The target is a lipoyl-binding domain-containing protein from Pseudomonadota, and the sequence used here may be just one domain of it. The site is a patch of strands and loops that mixes hydrophobic side chains, charged side chains and exposed backbone. The binder is a nanobody (VHH).

Target sequence: MSEIRIPEDCWDDDSEGAISTWYFDDGDKVESGDVVCEVMNEKVSTEITAPASGLLKIAVPAETPVKKGAVIASVSS

Starting nanobody: EVQLLESGGGLVQPGGSLRLSCAASGFIFSDYSMYWVRQAPGKGPEWVSTILPDEGSTYYADSVKGRFTISRDNSKNTLYLQMNSLRAEDTAVYYCAKMLEGSTSIGRLYRGQGTLVTVSS

Predicted structure:
């Protein structure tokens, strides 16, 4: 099982952002390197990729506040 | 038809505890990740907690970590949220939720009607 986190360096401050969209449903199969979601704050938009192949399990839904460094999903297989 | 029915909300003093329940029907409960979200008056929705189908993997927003515990009983199709050490900022309508399915709904939640939690002296 591999965790997916918002990178600590995704933006410069400690402000909250949000996952603007997930590109896969909870439980979908993903491949390593797939873009699984987009995260953003008021200034920065970043695509997050799957670190491994397997089944995506979504911890944090789209359109709710998140902090950088947070675990937002996992990939299991 | 998917139904999520929350209960257990009420008025409680700061420092108090409440346990929320959510009765689920219309889907195979044990196959789905389940979510608690809340919405305070005049604010947007806030993710609170997630439990994966296996009952062992749980995730919490930093604002509730250490105070709230999500759990599920797959044999009863029921999701729970134990809320301890409640604070005024926890006042909100709490919604039980699951992911919407389909290409137009990716990452968005189906939520129930909600249960109001008021934390006030």
């Amino acid at each position: 099982m591999s965790e997916i986190r918002i990178p600590e360096d995704c933006w410069d401050d400690d402000s909250e952002g949000a996952i603007s969209t997930w590109y896969f449903d909870d439980g979908d199969k993903v491949e390593s390197g797939d873009v699984v979601c987009e995260v953003m704050n008021e200034k920065v938009s970043t695509e997050i990729t799957a670190p491994a192949s397997g089944l995506l399990k979504i911890a944090v839904p789209a359109e709710t506040p998140v902090k950088k460094g947070a675990v937002i999903a996992s990939v299991s297989s | 038809e998917v139904q999520l029915l929350e209960s257990g909300g009420g008025l409680v003093q700061p420092g108090g505890s409440l346990r929320l329940s959510c009765a689920a029907s219309g889907f195979i409960f044990s196959d789905y990740s389940m979510y608690w979200v809340r919405q305070a008056p005049g604010k947007g929705p806030e993710w609170v907690s997630t439990i994966l189908p296996d009952e062992g993997s749980t995730y919490y927003a930093d604002s509730v970590k250490g105070r709230f515990t999500i759990s599920r009983d797959n044999s009863k199709n029921t999701l729970y949220l134990q809320m301890n050490s409640l604070r005024a900022e926890d006042t909100a309508v709490y919604y039980c939720a699951k992911m919407l399915e389909g290409s137009t709904s990716i990452g968005r939640l189906y939520r129930g009607q909600g249960t109001l939690v008021t934390v006030s002296s």

Every structure and every effect on binding described here comes from computation, not measurement. Residues are numbered sequentially along each chain, and a residue is the nanobody's unless assigned to the target. Each mutant is built on, and compared with, the best design so far, called the template.

What happens to the starting design with Y59S/G102Y, which removes a ring from CDR2 and adds one to CDR3?

Result: The mutant ranks far worse. In the template, Tyr59 rests against target Ala59 and Val71, while Gly102 grazes target Asp25. The mutant cannot be placed reliably, so lost packing and added bulk are both only possible causes.

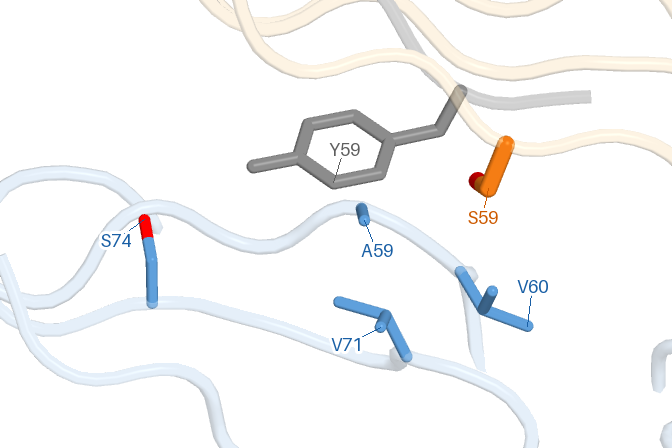
Y59S near target Ala59 and Val71, with the old side chain gray, the new one orange and target residues blue. In every panel, a dashed line is a polar contact in that particular model; some don't hold up in repeat predictions, and the text doesn't count them.

How does L52F/M99L/I106L fare, exchanging hydrophobic side chains in CDR2 and CDR3?

Result: The modelled interaction gets much stronger, and this becomes the template. Leu52 reaches only target Lys57, whereas the broader Phe52 covers target Lys57, Ile58 and Ala59. Pro53 now meets that lysine too. Leu99 keeps the methionine's contact with target Ile58 but not Pro61. Position 106 trades packing against target Trp22 and Tyr23 for a backbone hydrogen bond with target Ala62. The ring's wider coverage is a plausible contributor, though no edit can be credited alone.

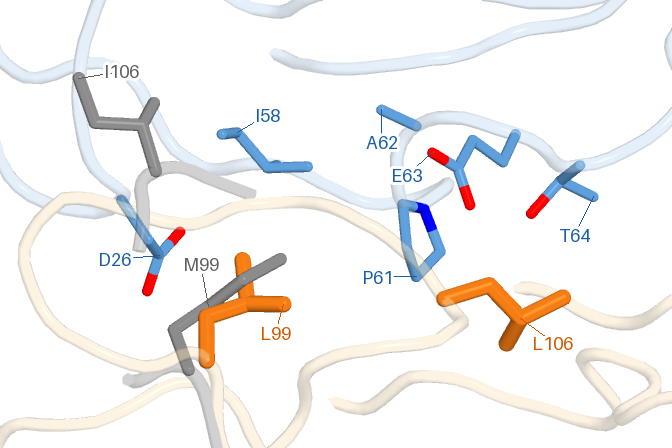
I106L and M99L near target Ile58, Pro61 and Ala62, with the old binder laid onto the new pose.

What follows from Y35E/E101D, which puts an acid in CDR1 and shortens one in CDR3?

Result: The pair is computed to be highly unfavorable. Tyr35 hydrogen-bonds to the backbone of target Ile58 and lies against target Pro61, while Glu101 sits near the like charge of target Asp25. No dependable pose emerges for the mutant, but glutamate would be a poor substitute for both the tyrosine's ring and its hydrogen-bond donor.

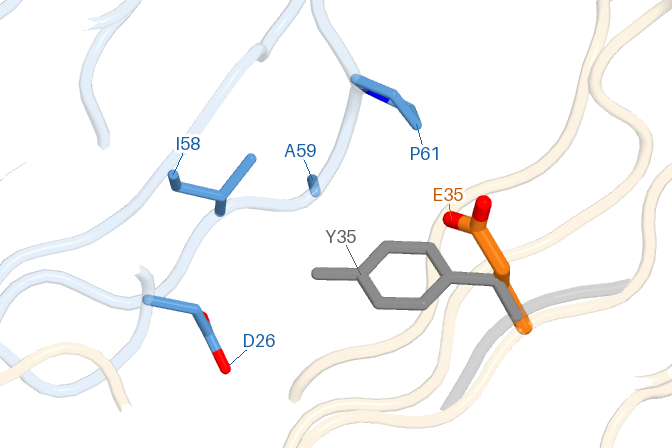
Y35E near target Ile58 and Pro61, with the mutant laid onto the earlier design's pose.

What does P53T do on its own in CDR2?

Result: It ranks better and is carried forward. Pro53 touches target Lys57, yet Thr53 makes no lasting contact, so the contacts do not explain the gain. Removing proline's backbone constraint may let the loop settle differently.

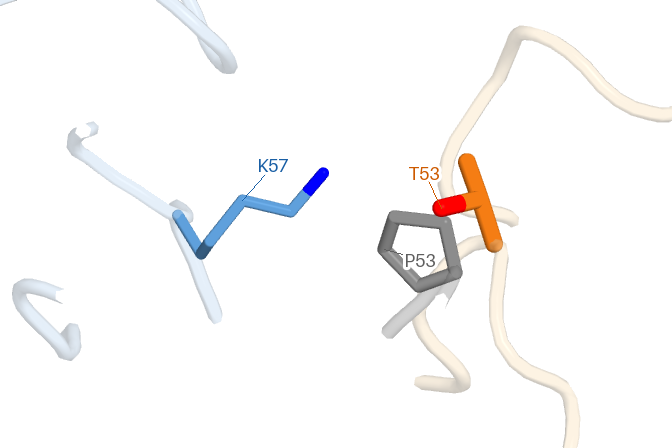
P53T beside target Lys57.

Suppose that position changes again, along with a CDR3 serine: how does T53D/S105G compare?

Result: The modelled interaction gets stronger, and both edits enter the template. Asp53 forms a salt bridge with target Lys57 that threonine cannot offer. Position 105 has no stable contact before or after. Elsewhere, Ser33 gains a hydrogen bond to target Lys57, the Gly102 backbone gains one to target Asp25, and Leu106 moves its packing to target Thr21 from Trp22, Tyr23 and Phe24, where it lies in the preceding template. Charge pairing probably helps, but a more flexible CDR3 could as well.

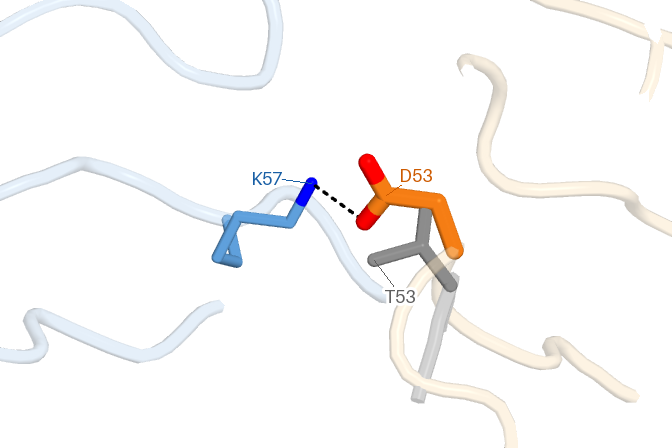
T53D beside target Lys57.

What should we expect from T50V/L99Y/R108A, spread over CDR2 and CDR3?

Result: This mutant ranks worse. Val50 still touches target Ala59 but lacks the hydroxyl that bonds to its backbone. Tyr99 meets target Asp26 and Ile58 just as leucine does. Ala108 gives up the arginine's packing and salt bridge with target Glu63, and the backbone bonds of Gly102 and Gly107 also go. These polar losses seem to outweigh new contacts between Tyr59 and target Glu3.

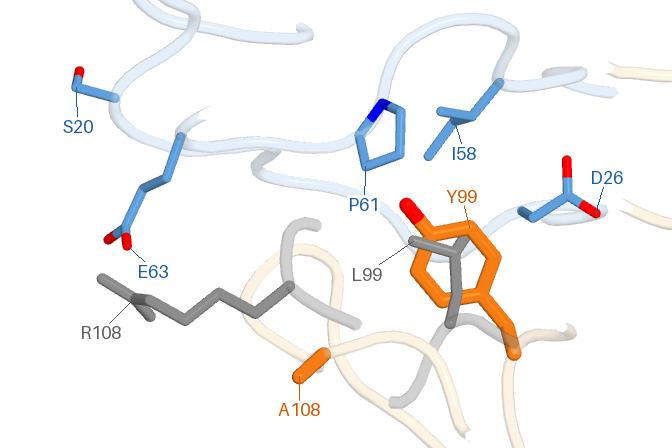
L99Y and R108A with target Asp26, Ile58 and Glu63.

Where does Y35L/G102K land, with leucine in CDR1 and lysine in CDR3?

Result: It ranks far worse. Leu35 preserves the contact with target Pro61 but cannot hydrogen-bond to target Ile58. Lys102 might be expected to pair with target Asp25, yet it only brushes that residue, and the glycine's backbone bond is lost. Leu106 and Arg108 also lose packing. Either edit could be responsible.

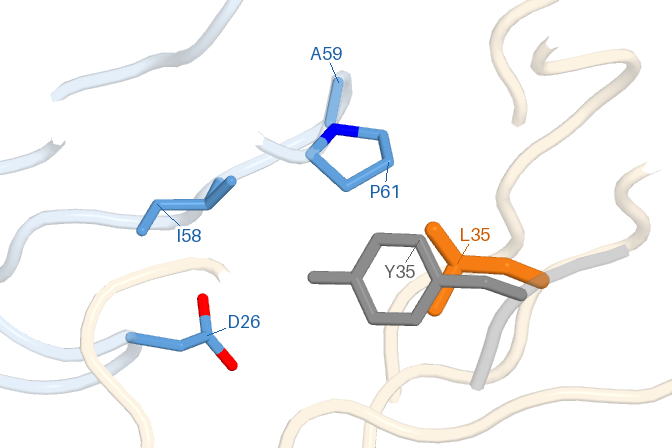
Y35L with target Ile58, Ala59 and Pro61.

How does CDR3 take L99E/R108K, which adds an acid and swaps one base for another?

Result: The modelled interaction gets much weaker. Lys108 retains the salt bridge with target Glu63, though not the arginine's packing. Glu99 bonds to the backbone of target Asp26, but it leaves target Ile58 and brings negative charge close to target Asp25 and Asp26. Repulsion is a likely cost, alongside the release of Leu106 from target Thr21 and Trp22.

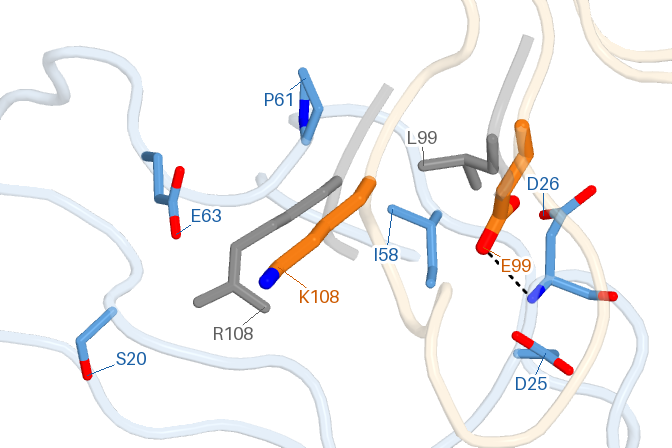
L99E and R108K with target Asp25, Asp26, Ile58 and Glu63.

What if the aromatic and acidic positions of CDR2 trade roles, as in F52E/D53Y?

Result: The exchange is computed to be unfavorable. Glu52 touches target Lys57 but loses the ring's reach to Ile58 and Ala59. Tyr53 lies against target Asp26 and Gly27 in place of the salt bridge. Asp54 takes over the pairing with target Lys57, which apparently does not make up for the other changes, including the loss of Ser33's bond to that lysine.

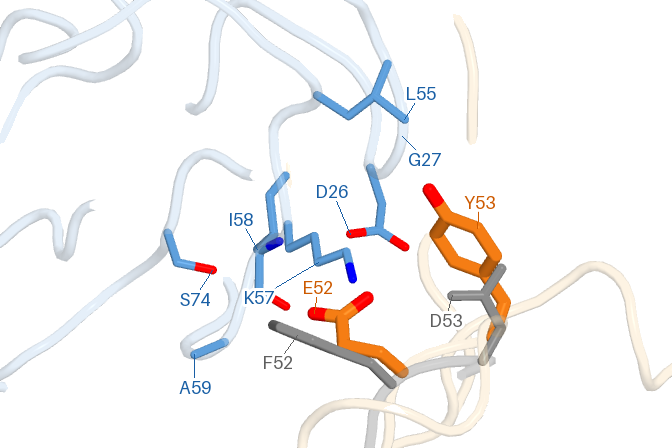
F52E and D53Y with target Asp26, Gly27, Lys57, Ile58 and Ala59.

What comes of E101K/L106F, a charge reversal and a new ring in CDR3?

Result: The ranking is essentially unchanged, and the template stays. Lys101 sits against target Asp25, which glutamate only skims, but forms no salt bridge. Phe106 keeps the backbone hydrogen bond with target Trp22 and drops the contact with target Thr21. The effects may be small, or they may cancel.

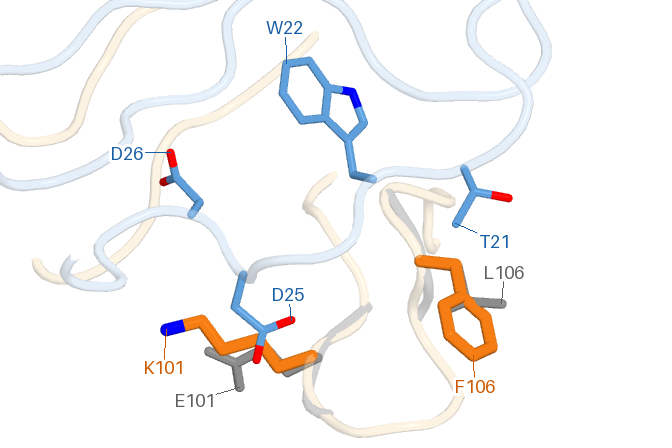
L106F and E101K with target Thr21, Trp22 and Asp25.

How does F52L/L106I/R108S do, restoring two starting residues and shortening the CDR3 arginine?

Result: The modelled interaction gets weaker. Leu52 retreats to target Lys57 alone, and Ser108 has no hold on target Glu63. Ile106 moves from target Thr21 and Trp22 to Ala62 and Glu63. The whole pose shifts, and framework Trp47 comes away from target Ala59. A new salt bridge from Asp62 to target Lys67 does not appear to compensate.

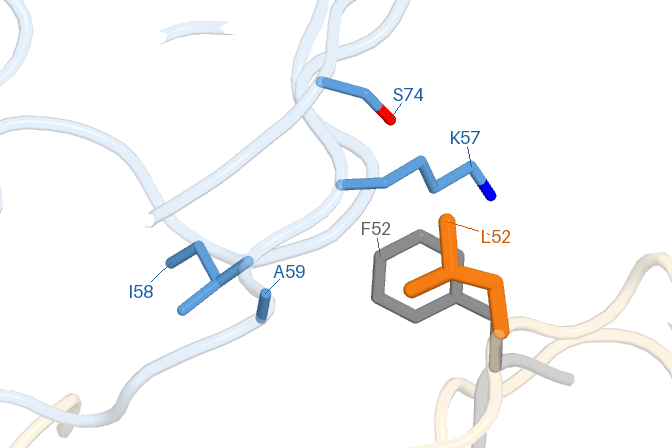
F52L with target Lys57, Ile58 and Ala59.

What is the effect of L100P/E101G, placing proline and glycine side by side in CDR3?

Result: It is computed to be strongly unfavorable. Both original residues make only glancing contact with target Asp25, which Pro100 keeps and Gly101 loses. Farther along, Ser103 gains a backbone bond to that aspartate, but Leu106 leaves target Thr21 and Trp22, and Arg108 stops packing against target Glu63. Residues with little direct contact may matter by shaping the loop.

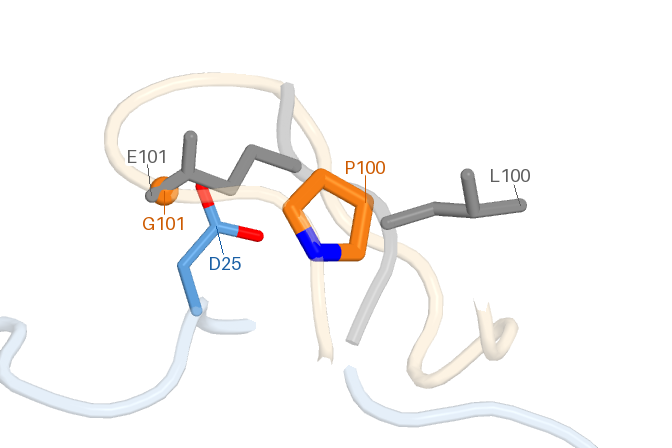
L100P and E101G beside target Asp25.

And Y59A/G102V, with a smaller side chain in CDR2 and a branched one in CDR3?

Result: The mutant ranks far worse. Alanine at position 59 hardly reaches the target's Ala59 and misses its Val71, both of which tyrosine covers. Val102 loses the backbone bond to target Asp25. Around target Lys57, Asp54 and Ser57 replace Asp53 and Ser33 as partners. The outcome echoes Y59S/G102Y, again without separating the two positions.

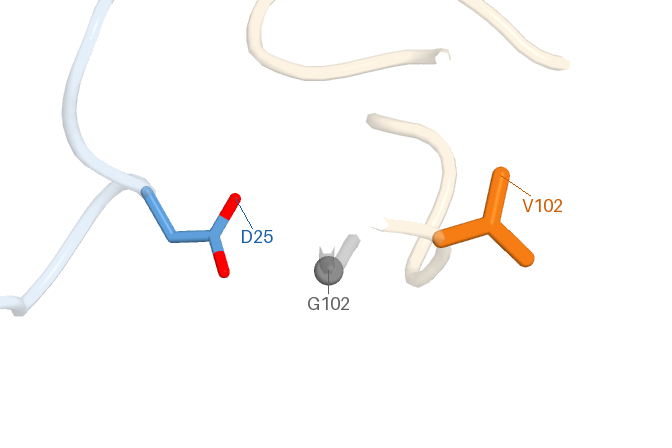
G102V beside target Asp25.

What happens when an earlier pair gains a CDR3 aspartate, giving Y35L/G102K/L106D?

Result: The modelled interaction is much weaker than the template's. Here Lys102 keeps the backbone bond to target Asp25, and Asp106 keeps the one to target Trp22 while losing the packing against target Thr21. Leu35 again touches target Pro61 without bonding to Ile58, and that recurring loss casts suspicion on position 35.

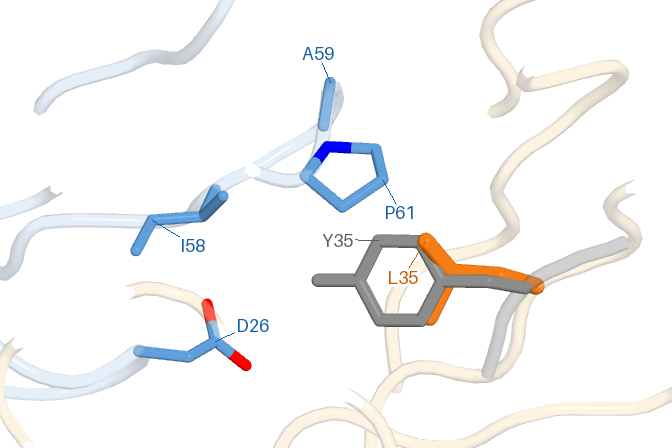
Y35L among target Asp26, Ile58 and Pro61.

How does CDR3 respond to a small polar side chain, through G107N alone?

Result: The edit ranks worse. Gly107 makes a backbone-to-backbone hydrogen bond with target Ala62, whereas Asn107 leans on target Trp22 instead. Leu99, Leu106 and Arg108 each lose some packing, which suggests that a side chain here disturbs the surrounding loop.

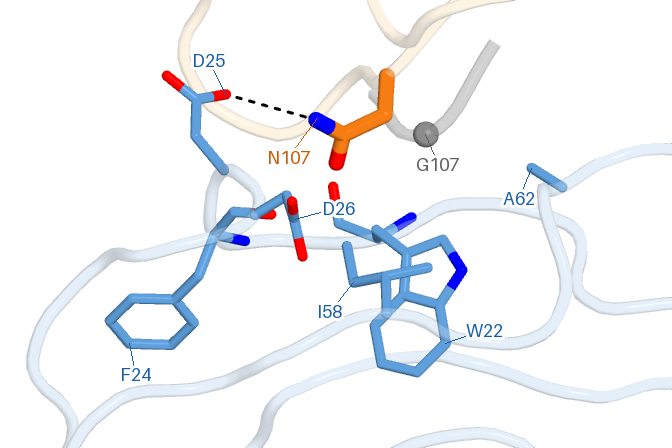
G107N with target Trp22 and Ala62.

What about T50W/R108E, a large ring in CDR2 and a charge reversal in CDR3?

Result: The combination is computed to be very unfavorable. In the template, Thr50 bonds to the backbone of target Ala59 and Arg108 pairs with target Glu63. The mutant's placement is too uncertain to read contacts from. Tryptophan could crowd the interface, and glutamate could repel the target's acid.

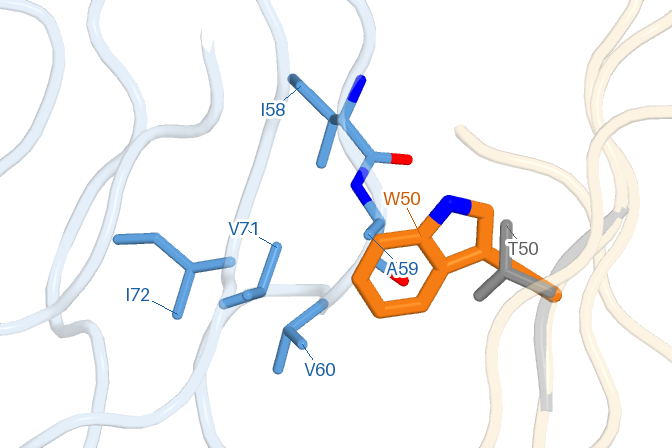
T50W near target Ala59, Val60 and Val71, with the mutant laid onto the earlier design's pose.

What does a hydrophobic side chain do at position 107, in G107L?

Result: The modelled interaction gets weaker. Leu107 loses the bond with target Ala62 and finds no steady partner. Leu106 lets go of target Thr21 and Trp22, and Arg108 loses its packing against target Glu63. Since polar and hydrophobic replacements both fall short, glycine's small size or backbone freedom is probably what counts.

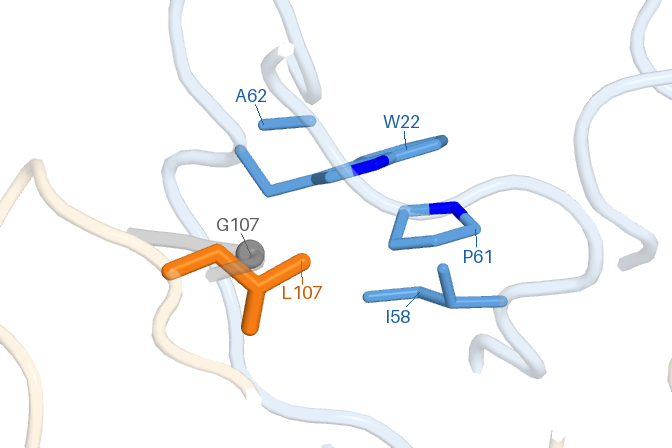
G107L with target Trp22, Pro61 and Ala62.

Where does F52L/L100P/L106I stand, combining two starting residues with a CDR3 proline?

Result: It ranks far worse. Leu52 again misses target Ile58 and Ala59, and Pro100 loses the faint contact with target Asp25. Ile106 moves from target Thr21 and Trp22 to Ala62, Glu63 and Thr64. Its backbone and that of Thr104 now bond to target Ala62 in place of Gly107. Thinner CDR2 packing and a rearranged CDR3 may both contribute.

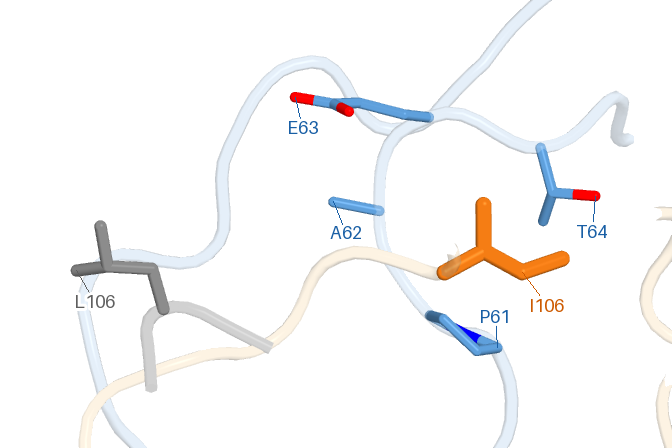
L106I near target Ala62, Glu63 and Thr64, with the old binder laid onto the new pose.

What does Y35L do in CDR1 with no accompanying edit?

Result: By itself, it makes the modelled interaction much weaker. Leucine keeps the contact with target Pro61 but loses the hydrogen bond to target Ile58. Ser33 also loses target Asp26, Trp47 loses its packing against target Ala59, and Thr104 and Leu106 form backbone bonds to target Ala62. Tyrosine seems to help seat the whole interface. Its removal could suffice to explain the earlier Y35L mutants, leaving the effect of G102K unknown.

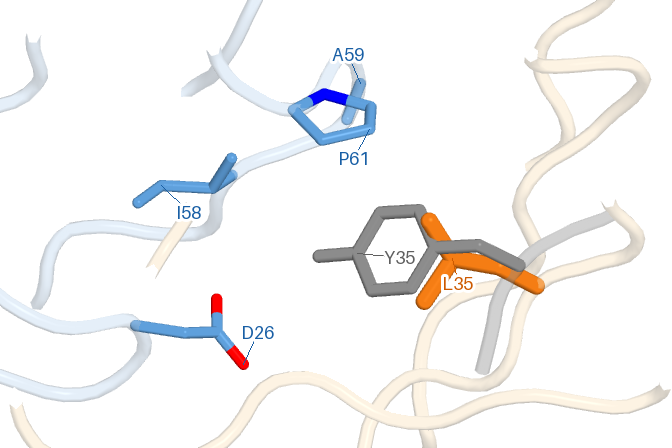
Y35L with target Asp26, Ile58, Ala59 and Pro61.

The best design overall is the template established by T53D/S105G. It carries L52F/P53D/M99L/S105G/I106L relative to the start, ranks far better than the start, and has a confidently predicted interface.

Final nanobody: EVQLLESGGGLVQPGGSLRLSCAASGFIFSDYSMYWVRQAPGKGPEWVSTIFDDEGSTYYADSVKGRFTISRDNSKNTLYLQMNSLRAEDTAVYYCAKLLEGSTGLGRLYRGQGTLVTVSS

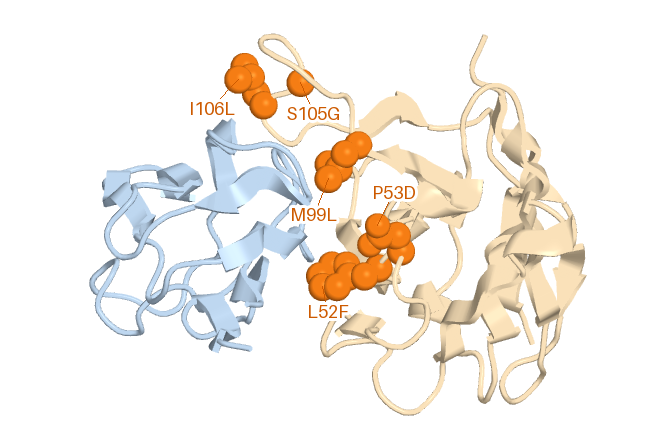
The whole final complex, with the target pale blue, the binder pale orange and side chains that differ from the start as orange spheres.

What, then, does this target want from a binder? The predictions favor covering the target's stretch from Lys57 to Pro61 with aromatic rings while hydrogen-bonding to its backbone. Tyr35 does both and has the clearest individual support. Framework Trp47, which is never edited, and the small hydroxyl-bearing Thr50 bond to target Ala59, while Phe52 and Tyr59 supply broad packing. Support for positions 50, 52 and 59 comes only from combined edits.

Around this core, the favored designs match charges, with Asp53 facing target Lys57 and Arg108 facing target Glu63, and keep an uncharged Leu99 beside target Asp26 and Ile58. They also let the CDR3 backbone do much of the bonding: Gly102 to target Asp25, Leu106 to target Trp22 and Gly107 to target Ala62. Position 106 appears to have some freedom in its side chain.

The predictions argue against removing the tyrosine at 35 or adding a side chain at 107. With less certainty about each single edit, they also disfavor shrinking the rings at 52 and 59, tryptophan at 50, an acid at 99, proline at 100 and loss of the positive charge at 108.